# Replacements in a minibinder against hypoxanthine phosphoribosyltransferase

The target was hypoxanthine phosphoribosyltransferase from Chloroflexota.

Target sequence: MNGDIERVLIDEGALAAKVKELAAQISDAYRGVDELVMVCILNGAFRFTADLEAHLSVPYNIDFMSLSSYPTASTKATGEVRVLLDVKNSLHGKHVLIVEDIIDTGYTLNYLYQMLGTKHPASLRSCVMVSKTEMREINIHPDWIGFHVPNEWLVGYGLDWHNRYRMLPYIGVLKPAVYSS

Starting binder sequence: GRRRRDRDDDDDDEEDEEDQEKLKKELQKLLRRLRKRRRNGISDEEFQALMKEVIELMEEFFDDDDDDDRRRRR

Structure prediction before any mutation:
Amino acid sequence: MNGDIERVLIDEGALAAKVKELAAQISDAYRGVDELVMVCILNGAFRFTADLEAHLSVPYNIDFMSLSSYPTASTKATGEVRVLLDVKNSLHGKHVLIVEDIIDTGYTLNYLYQMLGTKHPASLRSCVMVSKTEMREINIHPDWIGFHVPNEWLVGYGLDWHNRYRMLPYIGVLKPAVYSS
Amino acid sequence: GRRRRDRDDDDDDEEDEEDQEKLKKELQKLLRRLRKRRRNGISDEEFQALMKEVIELMEEFFDDDDDDDRRRRR
């Protein structure tokens, strides 16, 4: 185990099993839909999206989005959140699924709902691998949640600290000494 | 580098769109490679190399973001 990791929170096997479960539920929910568009929120959700698609049994496409900063109550008021990478293709009339690695306060997901909603999709839902459920500051609920997790600094499976640890095959708790200064 | 961040200029929008289209094409290509390797078997080393390519590609298109990890704390 990496020396910066306090403990493994969600091991590789548990992640794989959950991805299969979520993909089956998503496939069932979108049965008969002409096109599901998964919007992968970079960088953190790339691995999760790639693993989900391996188990989907409905037609789908993948598009990508990236934001410049985390939406907060402050950044929402100042307008500082910027879309660094926007979806390429029209979402009008399509069924859209946001795929995100983590939710805590809910402001990012709320921003994504508002922004993607202006593109007039036929439906707009979300799937999040991990939820710091007790950290919500607004009343918002992803349509699918992989795991409910404690308020710890999580890394691995796409989650990072300063763009490090994303490659870990598990989700681990980063030692406080690494990120506390 | 040709993926440097632009500063206020009237031509920036065209270059940004071309760069974003190129980025999306490369990301789609990486997904296709991952699909192919999964069908044929993928080693931990091969997967790590692919994920490193994704990270490096994103770094080429976007400068360092010293606030990348705040999303996870908030």
């Amino acid at each position: 185990m990496n020396g910066d990791i306090e403990r493994v929170l969600i091991d590789e096997g548990a992640l794989a099993a959950k991805v299969k479960e979520l993909a089956a539920q998503i496939s069932d929910a979108y049965r008969g839909v002409d096109e599901l568009v998964m919007v992968c929120i970079l960088n953190g959700a790339f691995r999760f999206t790639a693993d989900l698609e391996a188990h989907l049994s409905v037609p789908y496409n993948i598009d990508f989005m990236s934001l410049s900063s985390y939406p907060t109550a402050s950044t929402k008021a100042t307008g500082e959140v910027r879309v660094l990478l926007d979806v390429k293709n029209s979402l009008h009339g399509k069924h859209v699924l946001i795929v995100e690695d983590i939710i805590d306060t809910g402001y990012t997901l709320n921003y994504l709902y508002q922004m993607l909603g202006t593109k007039h999709p036929a439906s707009l839902r979300s799937c999040v691998m991990v939820s710091k459920t007790e950290m919500r500051e607004i009343n918002i609920h992803p349509d699918w949640i992989g795991f409910h997790v404690p308020n710890e600094w999580l890394v691995g499976y796409g989650l990072d600290w300063h763009n490090r640890y994303r490659m870990l095959p598990y989700i681990g708790v980063l030692k406080p000494a690494v990120y506390s200064s | 580098g040709r993926r440097r961040r632009d500063r206020d200029d009237d031509d920036d929008d065209e270059e940004d769109e071309e760069d974003q289209e190129k980025l999306k094409k490369e990301l789609q290509k990486l997904l296709r490679r991952l699909r192919k390797r999964r069908r044929n078997g993928i080693s931990d080393e091969e997967f790590q190399a692919l994920m490193k390519e994704v990270i490096e590609l994103m770094e080429e298109f976007f400068d360092d973001d010293d606030d990348d990890d705040r999303r996870r704390r908030r």

All structures and binding effects below were predicted rather than measured, and experiments might show otherwise.

## Step 1: D44K

The D44K variant was predicted to bind about as strongly as the starting design. D44, in binder helix 2, lay near the similarly charged target E12, whereas lysine made no persistent contact. Removing this potential repulsion apparently mattered little, and D44 was retained.

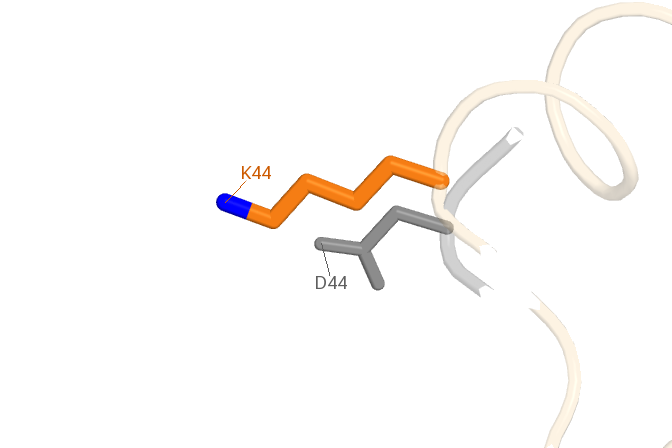
D44K, with the old side chain gray and the new one orange; target residues, blue in close-ups, were too distant to be drawn. In every panel, a dashed line is a polar contact in that particular model; the discussion ignores those that don't recur across predictions.

## Step 2: E21K

Carrying E21K, the modelled complex appeared less stable than that of the starting design. E21, in binder helix 1, formed a salt bridge with target K88, while lysine found no lasting partner. The charge reversal probably turned a local attraction into repulsion. E21 was retained.

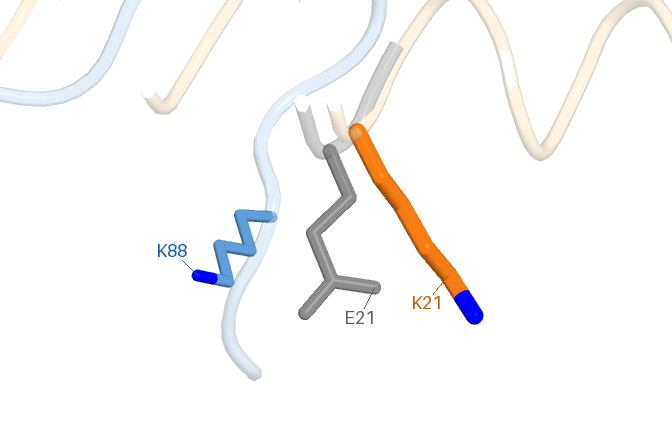
E21K, with target K88.

## Step 3: R73Y

When R73Y was tried, predicted binding held about steady. In binder helix 3, arginine rested against target W153, and tyrosine lay against target D104 instead. The two contacts may have been of similar value. The replacement was not kept.

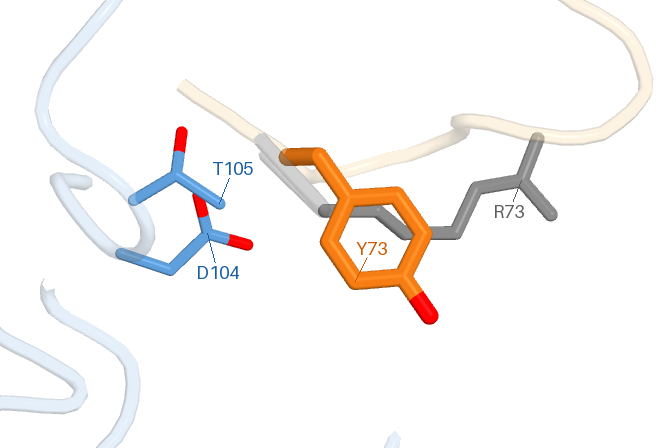
R73Y, with target D104 and T105 and the old binder superposed on the new pose.

## Step 4: E21D/F62K/D68E

The E21D/F62K/D68E variant was expected to bind less strongly than the starting design. The pose shifted, and the shorter binder D21 only grazed target K88, losing the salt bridge. In helix 2, lysine met target L84 as F62 had, but brought a charge toward a nonpolar side chain. Position 68, in helix 3, had no lasting contact in either form. Either of the first two changes could account for the decline, and none was kept.

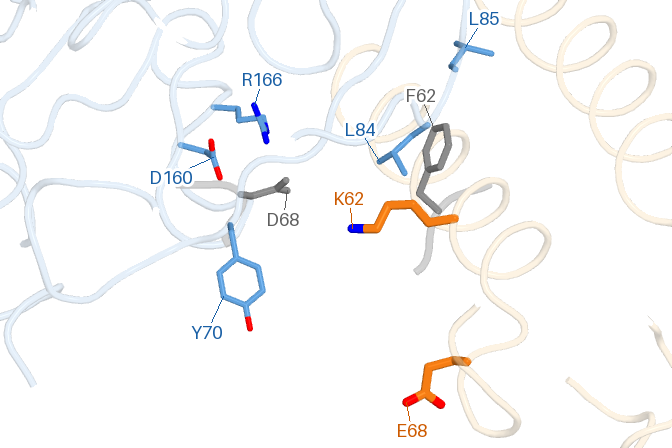
F62K and D68E, with target Y70, L84, L85, D160 and R166.

## Step 5: E59N

With E59N, the computed complex appeared more stable than that of the starting design. Both glutamate and asparagine at this helix 2 position hydrogen-bonded to target N163. The binder shifted, losing its E21 salt bridge to target K88 and its L31 contact with target A50. A shorter, neutral partner may have suited N163, although the contacts did not explain the gain. E59N was carried forward.

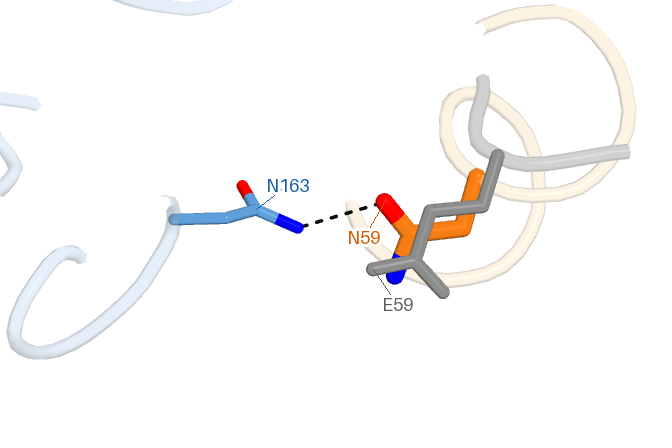
E59N, with target N163.

## Step 6: R38K

On adding R38K, predicted binding dropped sharply. R38, in binder helix 1, formed a salt bridge with target D51, hydrogen-bonded to the backbone of target A50 and lay against target A54. Lysine preserved only the salt bridge, although binder L34 now reached A50. Charge alone therefore seemed insufficient: the broad guanidinium group of arginine can engage several partners at once. R38 was retained.

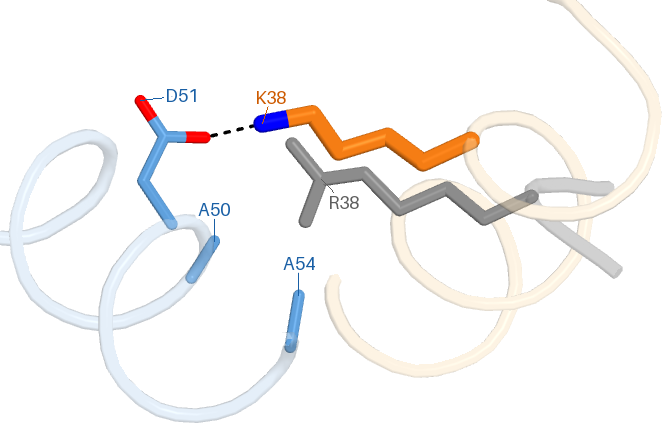
R38K, with target A50, D51 and A54.

## Step 7: E21D/D64M/R73N

The E21D/D64M/R73N variant was predicted to bind far less strongly than the best design so far. In a shifted pose, binder D21 formed a salt bridge with target K88, and binder N73 hydrogen-bonded to target K132 and met target W153. Binder loop residue D64 had hydrogen-bonded to target N163, whereas methionine merely brushed target L84. That loss may have outweighed the gains, but the replacements were not tested separately. All were discarded.

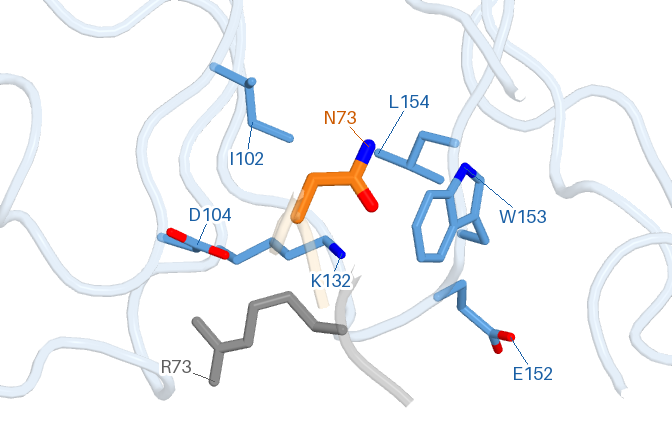
R73N, with target residues including D104, K132 and W153 and the old binder superposed on the new pose.

## Step 8: M58L

Carrying M58L, the modelled complex appeared more stable than that of the best design so far. Both side chains, in binder helix 2, sat against target L42 and N43. As the pose shifted, binder E21 regained its salt bridge to target K88 and binder R70 met target S68, while binder Q28 lost its packing against target F64. The branched, less flexible leucine may have seated the helix more favorably. M58L was kept alongside E59N.

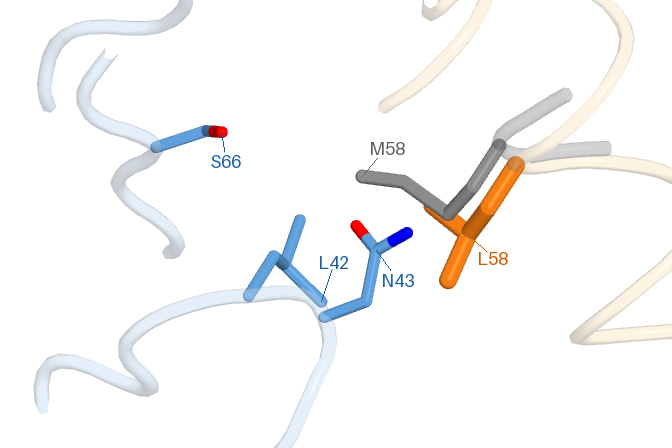
M58L, with target L42, N43 and S66.

## Step 9: R35E

When R35E was tried, computed binding fell steeply. R35, in binder helix 1, lay against target E53 and formed a salt bridge with it. Glutamate put a negative charge beside that same carboxylate, and the switch from attraction to repulsion was the likely cause. R35 was retained.

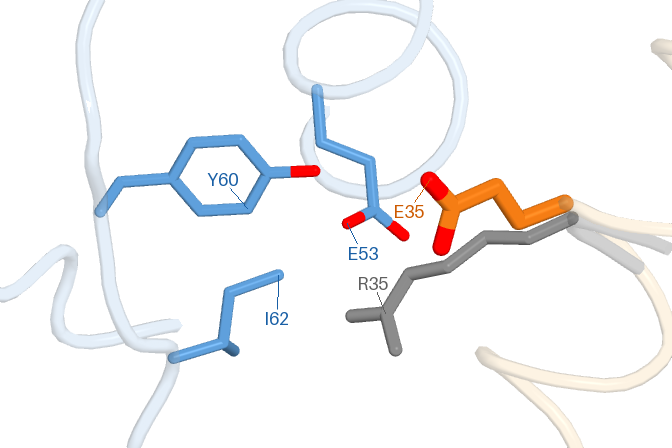
R35E, with target E53, Y60 and I62.

## Step 10: D67S

The D67S variant was expected to bind about as strongly as the best design so far. D67, in binder helix 3, had no persistent partner, while serine touched target N163 and hydrogen-bonded to its backbone. Binder R70 lost its contact with target S68, possibly offsetting the new bond. D67S was not kept.

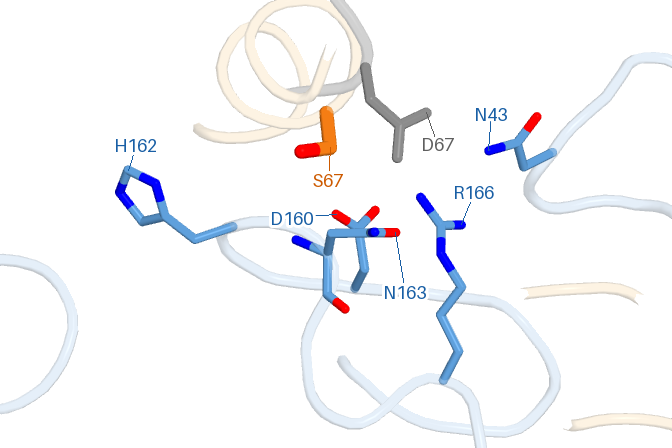
D67S, with target N43, D160, H162, N163 and R166.

## Step 11: K24Y/Q48N/D65L

With K24Y/Q48N/D65L, the predicted complex appeared more stable than that of the best design so far. In helix 1, K24 had formed a salt bridge with target D63 and hydrogen bonds to the target backbone at F64 and D86. Tyrosine gave these up, stayed against target F64 and K88, and hydrogen-bonded to target N89. In helix 2, Q48N exchanged contact with target M167 for hydrogen bonds to target E12 and R47 and packing against target P169. In the loop, D65L replaced an unengaged aspartate with a leucine resting on target L84.

The pose also shifted, bringing binder L27 onto target L42 and binder L34 onto target F46, while the E21 salt bridge was lost again. New nonpolar contacts and hydrogen bonds may both have helped, but no single replacement could be credited. All three were carried forward.

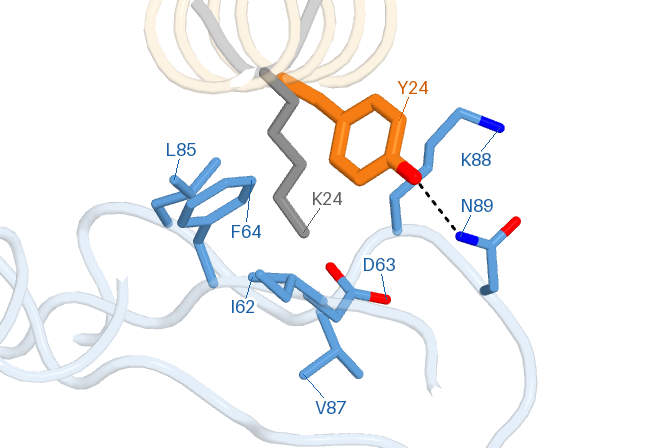
K24Y, with target residues including D63, F64, K88 and N89.

## Step 12: I55F/F62S/R73Y

On adding I55F/F62S/R73Y, modelled binding stayed roughly level. In helix 2, F55 kept the contacts of isoleucine with target R166 and M167 and also reached target R47 and G158. F62S traded packing against target L42, N43, S66 and L85 for a hydrogen bond to N43. With the pose shifted, binder position 73 moved from target W153 to target Y70. Gains and losses may have cancelled, and the set was not kept.

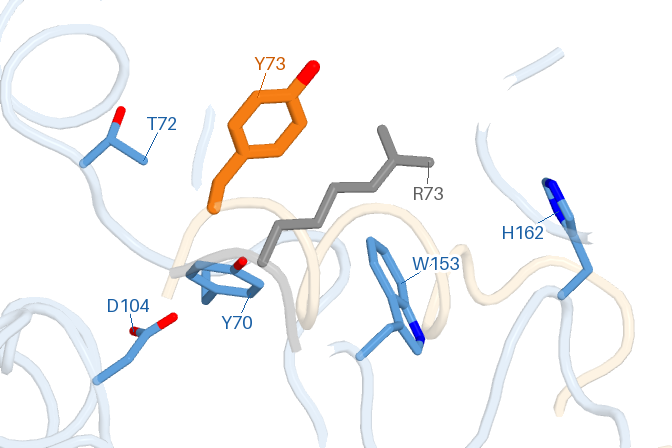
R73Y, with target residues including Y70, D104 and W153.

## Step 13: F62S

The variant with F62S alone was predicted to bind less strongly than the best design so far. Serine again hydrogen-bonded to target N43, which apparently could not replace the broad packing of the aromatic ring. The binder shifted, and its F47 and M51 lost contact with target R47 and F46, respectively. This suggested that I55F, R73Y or both had compensated in the preceding step. F62 was retained.

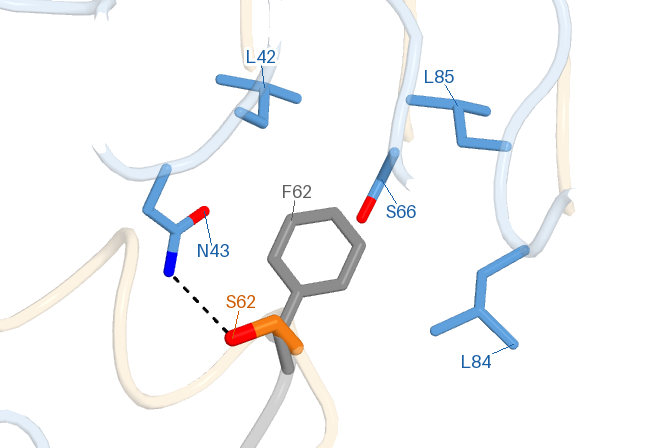
F62S, with target L42, N43, S66, L84 and L85.

## Step 14: Q20Y/Y24S/R35K

Carrying Q20Y/Y24S/R35K, the computed complex appeared less stable than that of the best design so far. All three lay in helix 1, and the pose shifted. Binder Y20 kept a hydrogen bond to the target backbone at L84 and added packing there, but lost the bond to target D86. The small binder S24 still touched target K88, but no longer F64 or N89. Binder K35 hydrogen-bonded to target Y60 instead of pairing with target E53. Any of these losses could have contributed, and the set was discarded.

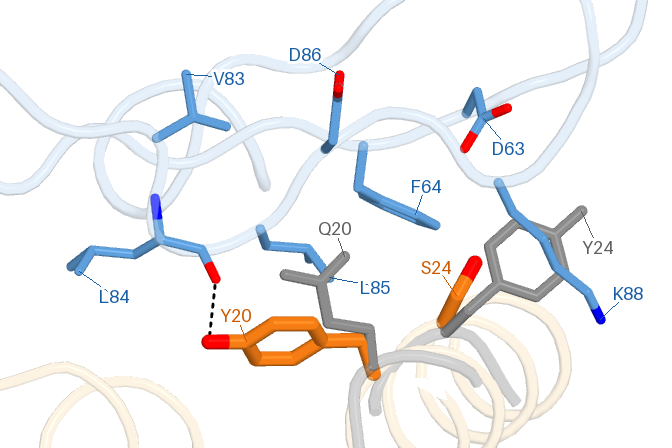
Y24S and Q20Y, with target residues including F64, L84, L85, D86 and K88.

## Step 15: Q20A/L58Q/D66L

When Q20A/L58Q/D66L was tried, predicted binding dropped sharply. Alanine lacked the amide through which binder Q20 had bonded to the target backbone at L84 and D86. L58Q exchanged nonpolar contact with target F46 for a hydrogen bond and packing with target N43. In the loop, D66L removed glancing contacts with target H162 and N163. The pose shifted, and binder N48 lost its hydrogen bonds. Polar and nonpolar losses plausibly added up, and none of the replacements was kept.

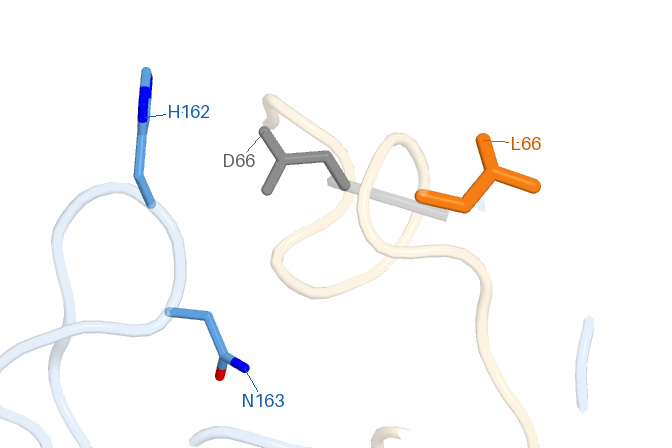
D66L, with target H162 and N163.

## K24Y/Q48N/M58L/E59N/D65L

The best design overall combined the replacements from steps 5, 8 and 11. It was predicted to bind far more strongly than the starting design, and its interface was modelled with confidence.

Final binder sequence: GRRRRDRDDDDDDEEDEEDQEKLYKELQKLLRRLRKRRRNGISDEEFNALMKEVIELLNEFFDDLDDDDRRRRR

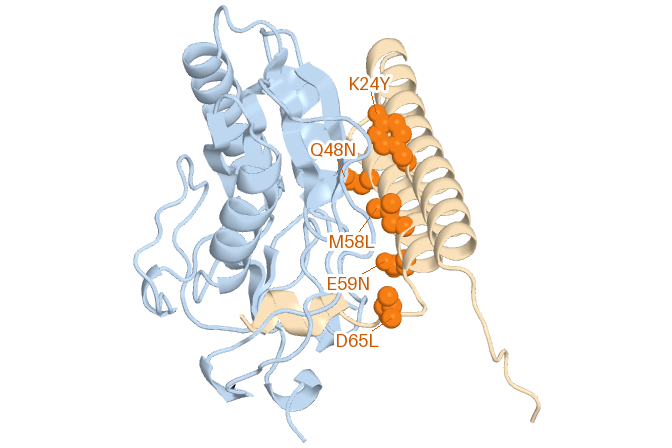
The final complex, with the target pale blue, the binder pale orange and side chains that differ from the start as orange spheres.

The predictions favored a nonpolar binder face, formed by L23, L27, L31, L34, M51, V54, L58 and F62, covering target L42, F46, F64 and L85. Only two of these positions were varied: leucine was preferred to methionine at 58, and phenylalanine to serine at 62. Beside this face, arginines at binder positions 35 and 38 suited the acidic target E53 and D51.

The favored design also had amide side chains at binder positions 20, 48 and 59, tyrosine at 24 and leucine at 65, although only the preference at 59 was isolated. The single replacements at binder positions 44, 67 and 73 made little difference. The predictions argued against reversing the charge at binder positions 21 or 35, substituting lysine at 38, or giving up aromatic packing at 62 for a small polar side chain.